Biochemist: Which surface of the target does this minibinder cover?

Structural biologist: The target is a PAS domain-containing protein from Acetobacteraceae, and the binder lies across a patch of strands, flanked by helical segments and the tail of the chain. All structures and outcomes here are computed, and none is an assay measurement.

Biochemist: The target's sequence is: MPNLSFAETGQKNSPIICDDAIVRVHRSGIIELWDDNAVQMFGFAAEEAIGKSLDLIIPEKLRERHWKGWSYVVEQGVTGFNSDRTLTVPALRRNGSQIVVVFNMDIIRNHSGNIDAIKVVFRDIRKQP

The starting binder, 65 residues long, is: NKREEEVKATEEILKEFLSIIDSNDDDKTLKKKFKKLFKKYAKKKGRLSKLIKIIKNYLKYLLRQ

Structure prediction before any mutation:
């Protein structure tokens, strides 16, 4: 696997902590799972988030870039990175404020080996060890 | 104490970072603002230096630089 060095913190595979938010996003970009920590972190209730586009938490300036990268991953069937790699981005809360989160992604494949969804684990950067 | 000062500095850096991102400026102006941020915190060490490195890597990603 080629090393992707952008946004890399020099920190590998941190254990999930109890405050980490777990979000599952269908390959279409629609939120399928939004746990209690995601509610606390972003301010949207599960009922508000599930069924919505991930745009819900993506600052407008970053949306085009996000969906371009997303399309590449789901169409090519490759991540371009390993599951250990974390990315750091600003994200929106329900009240319009922003936080800086680190996240990683795990690809979820169906029985045929095709990408079905992506599990995203978010952590507020201030809680990063 | 030292831990409290580091937390305060982290919050200040993140606040400045988010302010720059939220400004909706063009790429040239964003680069200038980030250069000022990096210069302001150039002498920091340890965790704060790691934070600045993260922001630099994000800027490269954001601007394809």
């Amino acid at each position: 696997m080629p090393n992707l060095s952008f946004a890399e913190t020099g920190q590998k595979n941190s254990p999930i902590i109890c405050d980490d938010a777990i979000v599952r996003v269908h390959r279409s970009g629609i939120i399928e799972l939004w746990d209690d920590n995601a509610v606390q972190m972003f301010g949207f209730a599960a009922e508000e988030a599930i069924g919505k586009s991930l745009d819900l938490i993506i600052p407008e300036k970053l949306r085009e870039r996000h969906w371009k990268g997303w399309s590449y991953v789901v169409e090519q069937g490759v991540t371009g990175f390993n599951s250990d790699r974390t990315l750091t981005v600003p994200a929106l809360r329900r009240n319009g404020s922003q936080i800086v989160v680190v996240f990683n992604m795990d690809i979820i494949r169906n029985h045929s080996g095709n990408i079905d969804a992506i599990k995203v684990v978010f952590r507020d950067i201030r809680k990063q060890p | 104490n030292k831990r409290e000062e580091e937390v305060k500095a982290t919050e200040e850096i993140l606040k400045e970072f988010l302010s720059i991102i939220d400004s909706n400026d063009d790429d040239k102006t964003l680069k200038k603002k980030f250069k000022k941020l990096f210069k302001k915190y150039a002498k920091k060490k340890g965790r704060l230096s790691k934070l600045i490195k993260i922001i630099k890597n994000y800027l490269k990603y954001l601007l394809r630089q």

How do they meet?

Structural biologist: The binder's first helix lays L14, F17 and L18 over a patch formed by the target's P90, Q98, V100, I125 and R126. Its third helix runs from the target's tail past T88 and V89 to R65. Each round is compared with the incumbent, the best design so far.

Biochemist: We begin with K to D at position 60, in the binder's third helix. The lysine has no lasting contact with the target.

Structural biologist: Predicted binding is about unchanged, so the incumbent stays. The binder shifts, but the aspartate finds no steady partner either, which may be why reversing the charge matters little.

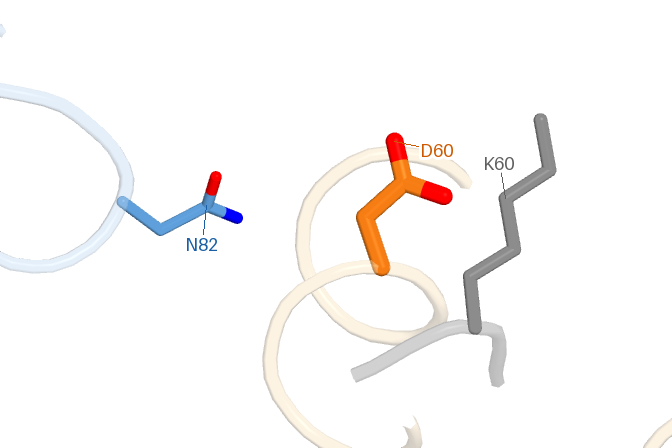
K to D at position 60 near the target's N82, with the old side chain gray, the new one orange and target residues blue. Each close-up shows one of several predicted models, with close polar atoms joined by dashes; only those that persist from model to model count as bonds in the text.

Biochemist: What about E to D at position 11, in the first helix? The glutamate forms a salt bridge with the target's R126.

Structural biologist: It scores level with the incumbent and is not kept. Aspartate makes the same bridge, so a shorter acid apparently still reaches.

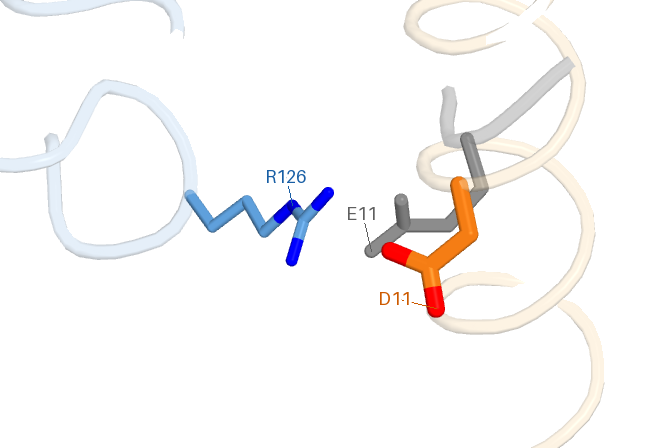
E to D at position 11, with the target's R126.

Biochemist: And R to E at position 64, a loop residue with no stable target contact?

Structural biologist: The calculation is essentially indifferent, and the incumbent stands. Glutamate also lacks a partner, so the charge probably faces solvent.

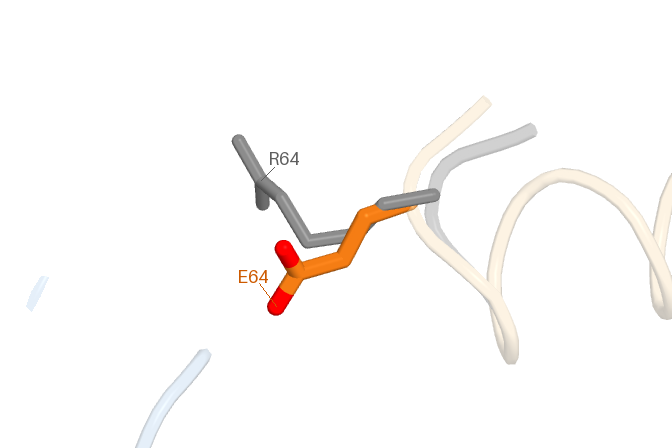
R to E at position 64, with the old binder laid onto the new pose and no target residue close enough to draw.

Biochemist: Now E to Q at position 11, again the partner of the target's R126.

Structural biologist: That is predicted to diminish binding, and E11 stays. The binder can no longer be placed with confidence. Glutamine has glutamate's size without its charge, whereas the tolerated aspartate keeps the charge, so the ionic attraction seems to be what counts.

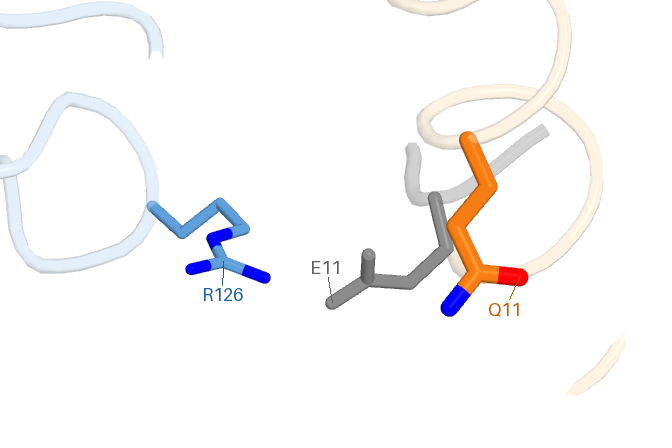
E to Q at position 11, beside the target's R126.

Biochemist: Next is F to W at position 17, where the first helix rests a phenylalanine on the target's V100.

Structural biologist: This is expected to enhance affinity, and it becomes the incumbent. Tryptophan keeps V100 and also reaches the target's T88, although the binder's D22 loses its hydrogen bond to the target's Q98. The larger ring probably covers more of the strand surface.

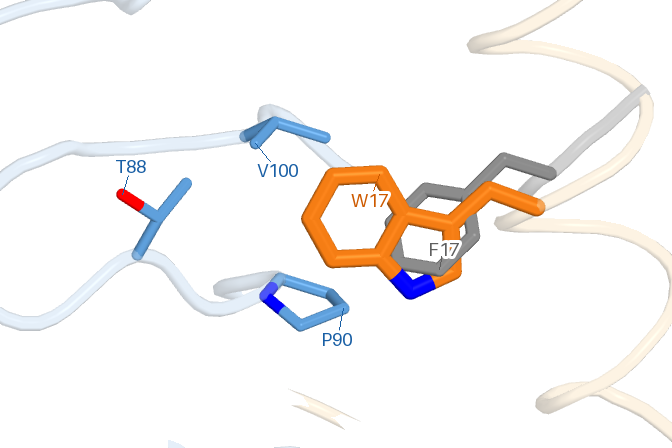
F to W at position 17, with the target's T88, P90 and V100.

Biochemist: Then D to R at position 22, in the same helix. The aspartate now has a backbone hydrogen bond with the target's K61.

Structural biologist: The calculation disfavors it, so D22 remains. No reliable docking emerges. A positive charge near that lysine could be repelled, but there are no trustworthy contacts to confirm it.

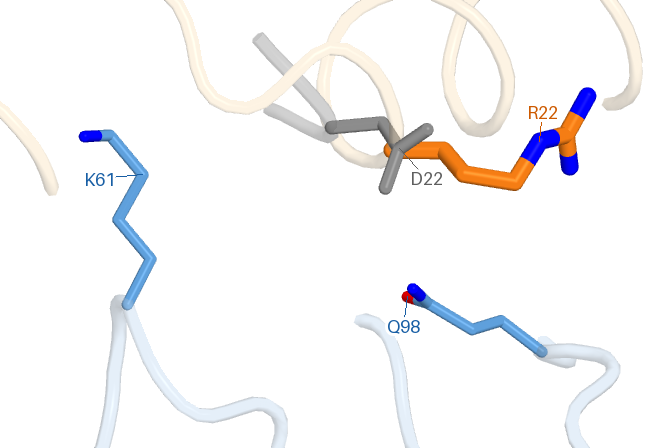
D to R at position 22, with the target's K61 and Q98.

Biochemist: How about S to A at position 23? That serine also shares a backbone hydrogen bond with the target's K61.

Structural biologist: It scores about even, leaving the incumbent in place. The bond disappears, as does a contact between the binder's I21 and the target's P90. The contacts don't explain why those losses cost so little.

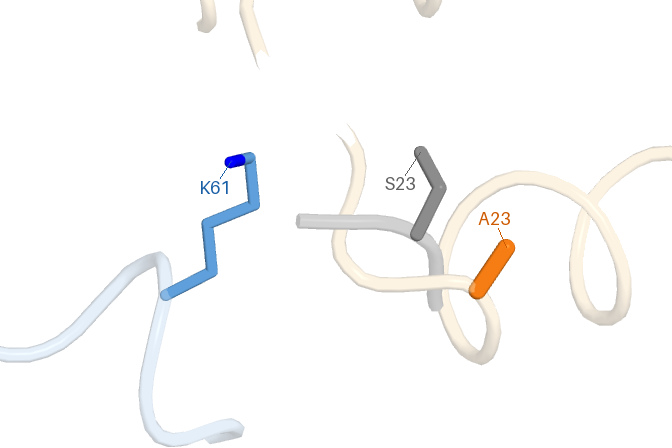
S to A at position 23, with the target's K61.

Biochemist: Take two together: E to P at position 11 and K to R at position 50. The glutamate pairs with the target's R126, while the third-helix lysine has no consistent contact.

Structural biologist: The pair is computed to be unfavorable, and neither is kept. The complex has no dependable arrangement. Proline removes the charge and tends to disrupt helices, making it the likelier cause, but this round cannot separate the two.

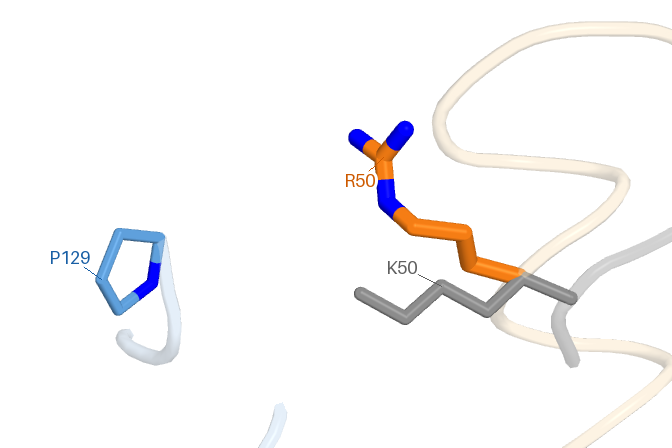
K to R at position 50, with the target's P129.

Biochemist: Another pair, in the third helix: Y to F at position 58 and Y to F at position 61. Y58 lies against the target's V89 and P90, and Y61 only grazes its R65 and H66.

Structural biologist: Together they are predicted to boost binding greatly, and both enter the incumbent. F58 sits against the target's L62 and P90, while F61 leans on its R65 and makes a backbone hydrogen bond with it. The binder's W17 also gains the target's P90, and the binder's L30 gains its K61. Shedding the hydroxyls plausibly lets the rings settle into nonpolar surroundings, though neither replacement can take the credit alone.

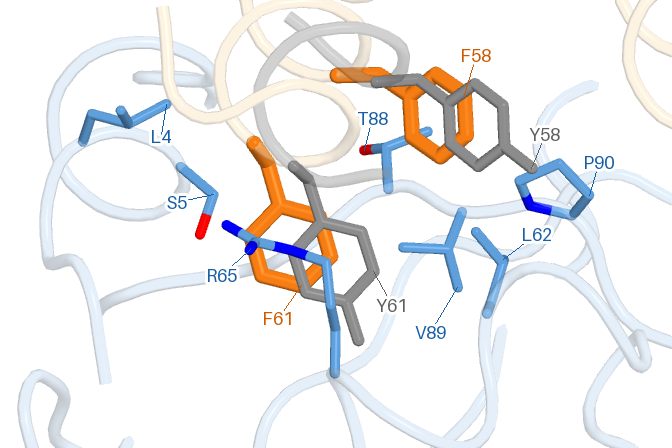
Y to F at positions 58 and 61, with target residues including L62, R65, V89 and P90.

Biochemist: Next door is L to I at position 62. This binder leucine just brushes the target's K61, L62 and R65.

Structural biologist: It scores below the incumbent and is dropped. Yet isoleucine contacts the target's R65 and forms a backbone hydrogen bond with it, and the binder's Q65 reaches that arginine too. These contacts don't explain the decline, though leucine generally suits a helix better.

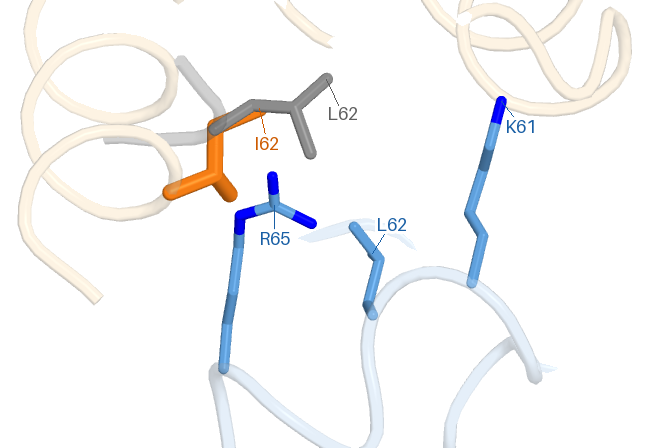
L to I at binder position 62, with the target's K61, L62 and R65.

Biochemist: What of I to A at position 21? This first-helix isoleucine makes only light contact with the target's K61, P90 and Q98.

Structural biologist: That is expected to reduce affinity sharply, so I21 stays. The prediction cannot settle on a binding position. Despite its light touch, isoleucine may fill space or support neighboring side chains in a way alanine cannot.

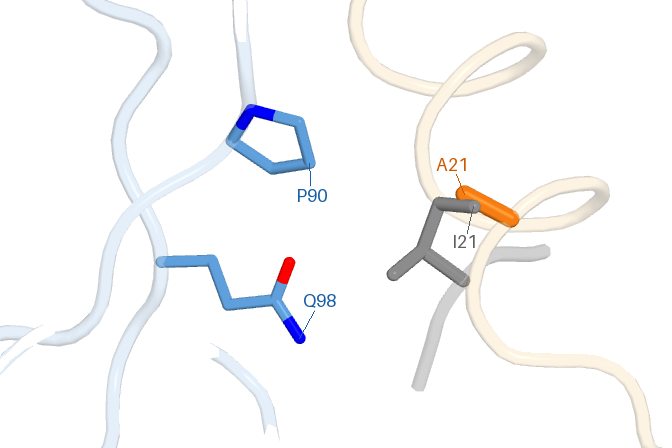
I to A at position 21, with the target's P90 and Q98.

Biochemist: E to D at position 11 comes up on the current incumbent, where E11 still bridges to the target's R126.

Structural biologist: Again predicted binding hardly moves, and E11 is retained. The bridge survives, consistent with charge mattering more than length.

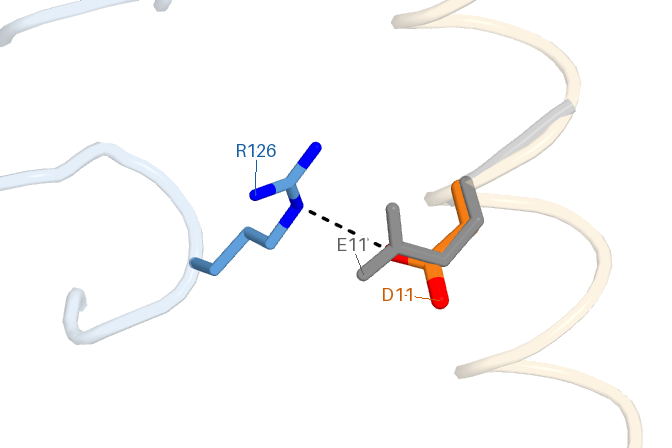
E to D at position 11, shown against the target's R126.

Biochemist: Now L to R at position 62, replacing the binder leucine that skims the target's K61, L62 and R65.

Structural biologist: It is strongly disfavored by the calculation, and the leucine stays. Arginine makes a backbone hydrogen bond with the target's R65 but brings two positive charges together. The binder's W17, L30 and R47 lose contacts with the target's P90, K61 and P129, respectively. Repulsion probably contributes, although the isoleucine result suggests that leucine's shape matters too.

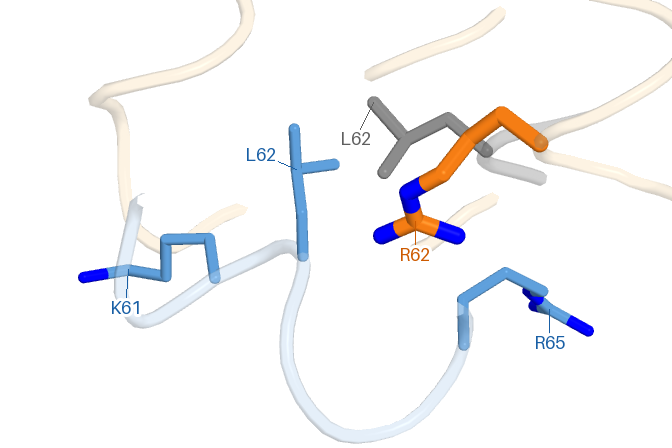
L to R at binder position 62, with the target's K61, L62 and R65.

Biochemist: Consider L to Q at position 30 with F to D at position 58. L30, in the second helix, rests on the target's K61, and F58 on its L62 and P90.

Structural biologist: The combination scores far below the incumbent and is discarded. The binder moves, Q30 has no steady partner, and D58 meets the target's L87 and hydrogen-bonds to its T88 backbone. The start of the first helix gains contacts around the target's tail, but the binder's L14 leaves I125 and R126, and its W17 leaves T88. Losing two hydrophobic side chains probably unseats the interface, with the share of each unknown.

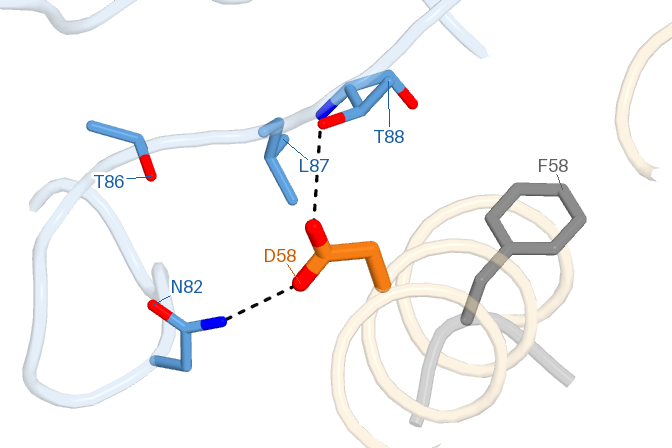
F to D at position 58, with the old binder laid onto the new pose and the target's N82, T86, L87 and T88.

Biochemist: And L to E at position 30 with L to V at position 51? L30 contacts the target's K61, while L51, in the third helix, is at the fringe of its I125.

Structural biologist: These are predicted to diminish binding, so both leucines remain. E30 forms a salt bridge with that lysine, and V51 loses touch with the target. The bridge may not repay the lost nonpolar contact, but either replacement could be responsible.

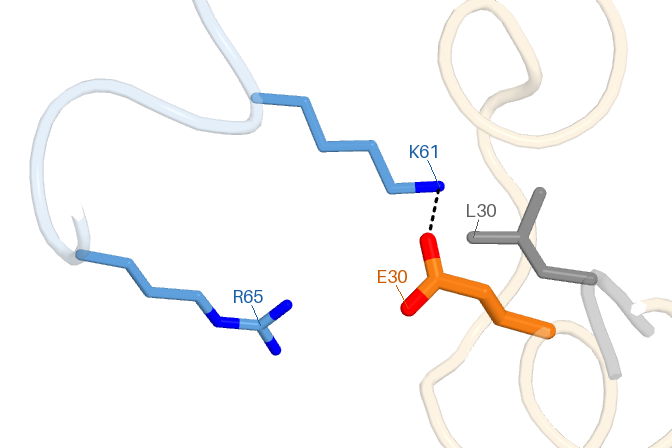
L to E at position 30, with the target's K61 and R65.

Biochemist: Then I to E at position 54, where the third helix presses against the target's T88.

Structural biologist: This is computed to be favorable and is carried forward. Glutamate keeps that contact and adds a hydrogen bond to T88, while the binder's S23 loses its backbone bond with the target's K61. Threonine offers both a methyl and a hydroxyl, and glutamate seems able to use both.

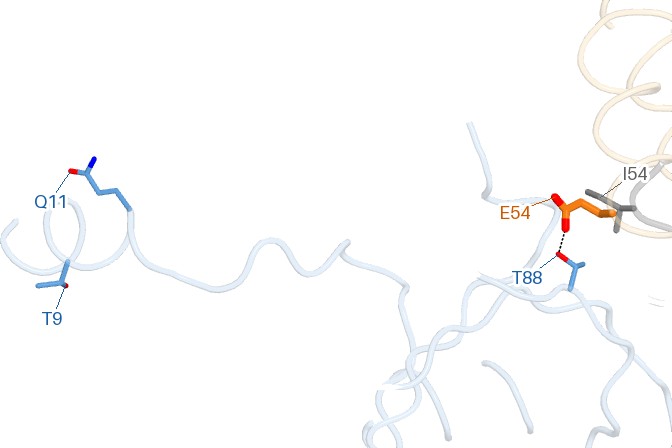
I to E at position 54, with the target's T9, Q11 and T88.

Biochemist: What about L to D at position 18? That first-helix leucine covers the target's P90, Q98 and V100.

Structural biologist: Expected affinity is greatly reduced, and the incumbent holds. Aspartate hydrogen-bonds to Q98, but the binder shifts. It gains contacts with the target's V89, L62 and R65, while its E11 loses the salt bridge and its L14 leaves the target's I125 and R126. A charge is probably poorly tolerated against this largely nonpolar patch.

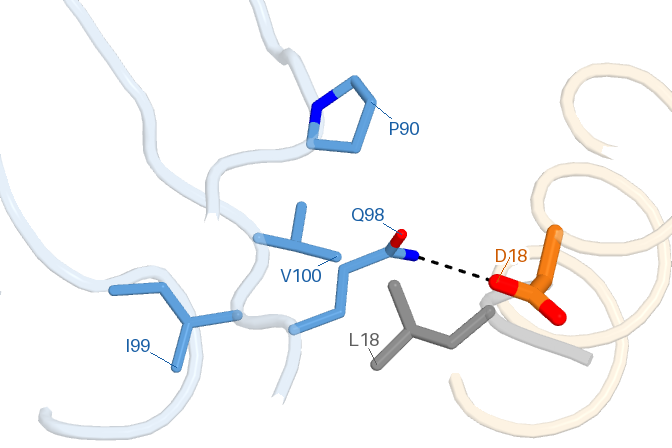
L to D at position 18, with the target's P90, Q98, I99 and V100.

Biochemist: Next, R to Y at position 47, in the third helix. The arginine hydrogen-bonds to the backbone of the target's Q128.

Structural biologist: The calculation disfavors this, so R47 stays. Tyrosine bonds to the target's I125 backbone instead and lies against its P129, while the binder's L30 loses the target's K61. Arginine's flexible reach and multiple donors may suit the tail's backbone better.

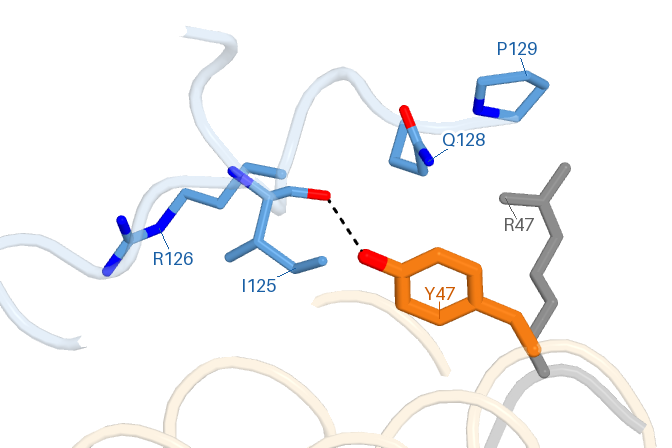
R to Y at position 47, with the target's I125, R126, Q128 and P129.

Biochemist: And L to T at position 18, the leucine over the target's P90, Q98 and V100?

Structural biologist: It scores above the incumbent and takes its place. Threonine touches only Q98, but the binder's I21 gains the target's P59 and L62, and its D27 forms a salt bridge with the target's K61. A smaller side chain may let the neighbors move closer, and unlike aspartate, this one brings no charge.

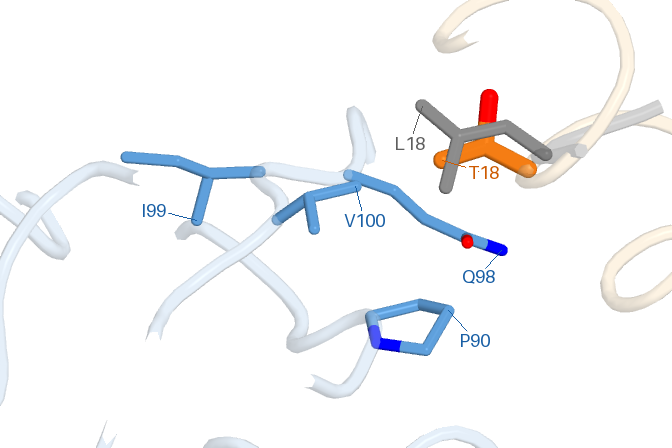
L to T at position 18, with the target's P90, Q98, I99 and V100.

Biochemist: Which design is best overall?

Structural biologist: That one, which carries W17, T18, E54, F58 and F61. It scores far above the starting binder, and its interface is predicted with confidence.

Its sequence is: NKREEEVKATEEILKEWTSIIDSNDDDKTLKKKFKKLFKKYAKKKGRLSKLIKEIKNFLKFLLRQ

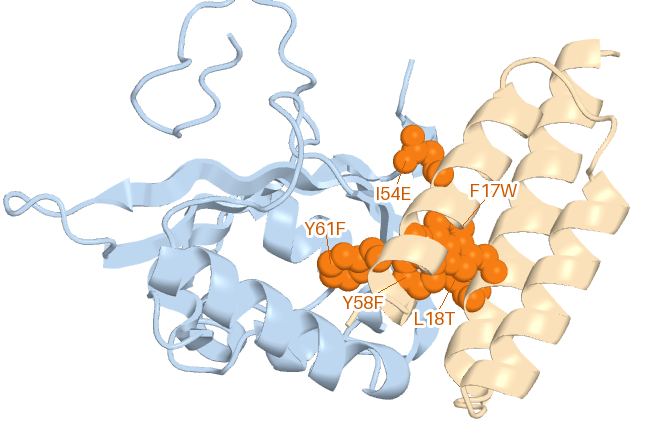
The final complex, with the target pale blue, the binder pale orange and the side chains that differ from the start as orange spheres.

Biochemist: So what does this target want from a binder?

Structural biologist: The predictions favor a hydrophobic center. A large aromatic at binder position 17 spans the target's T88, P90 and V100, with L14 alongside on V100, I125 and R126. Isoleucine at 21 meets the target's P59, L62 and P90. Phenylalanines at 58 and 61, favored as a pair, cover its L62, V89 and P90 and its R65, F81 and L87. Position 18 does best with a small, uncharged threonine, and position 62 with leucine.

Around that center, they favor specific polar partners: an acid at 11 for the target's R126, glutamate at 54 for its T88, and arginine at 47 for the backbone of its tail. The binder's D27 and L30 both meet the target's K61.

The predictions argue against removing the charge at 11, shrinking 21 to alanine, placing aspartate at 18, or putting arginine at 22 or 62, near the target's K61 and R65. Polar replacements at 30 and 58 are also disfavored, though only seen in combinations. An added hydrogen bond or salt bridge is not enough by itself, since several designs gain one and still score below the incumbent.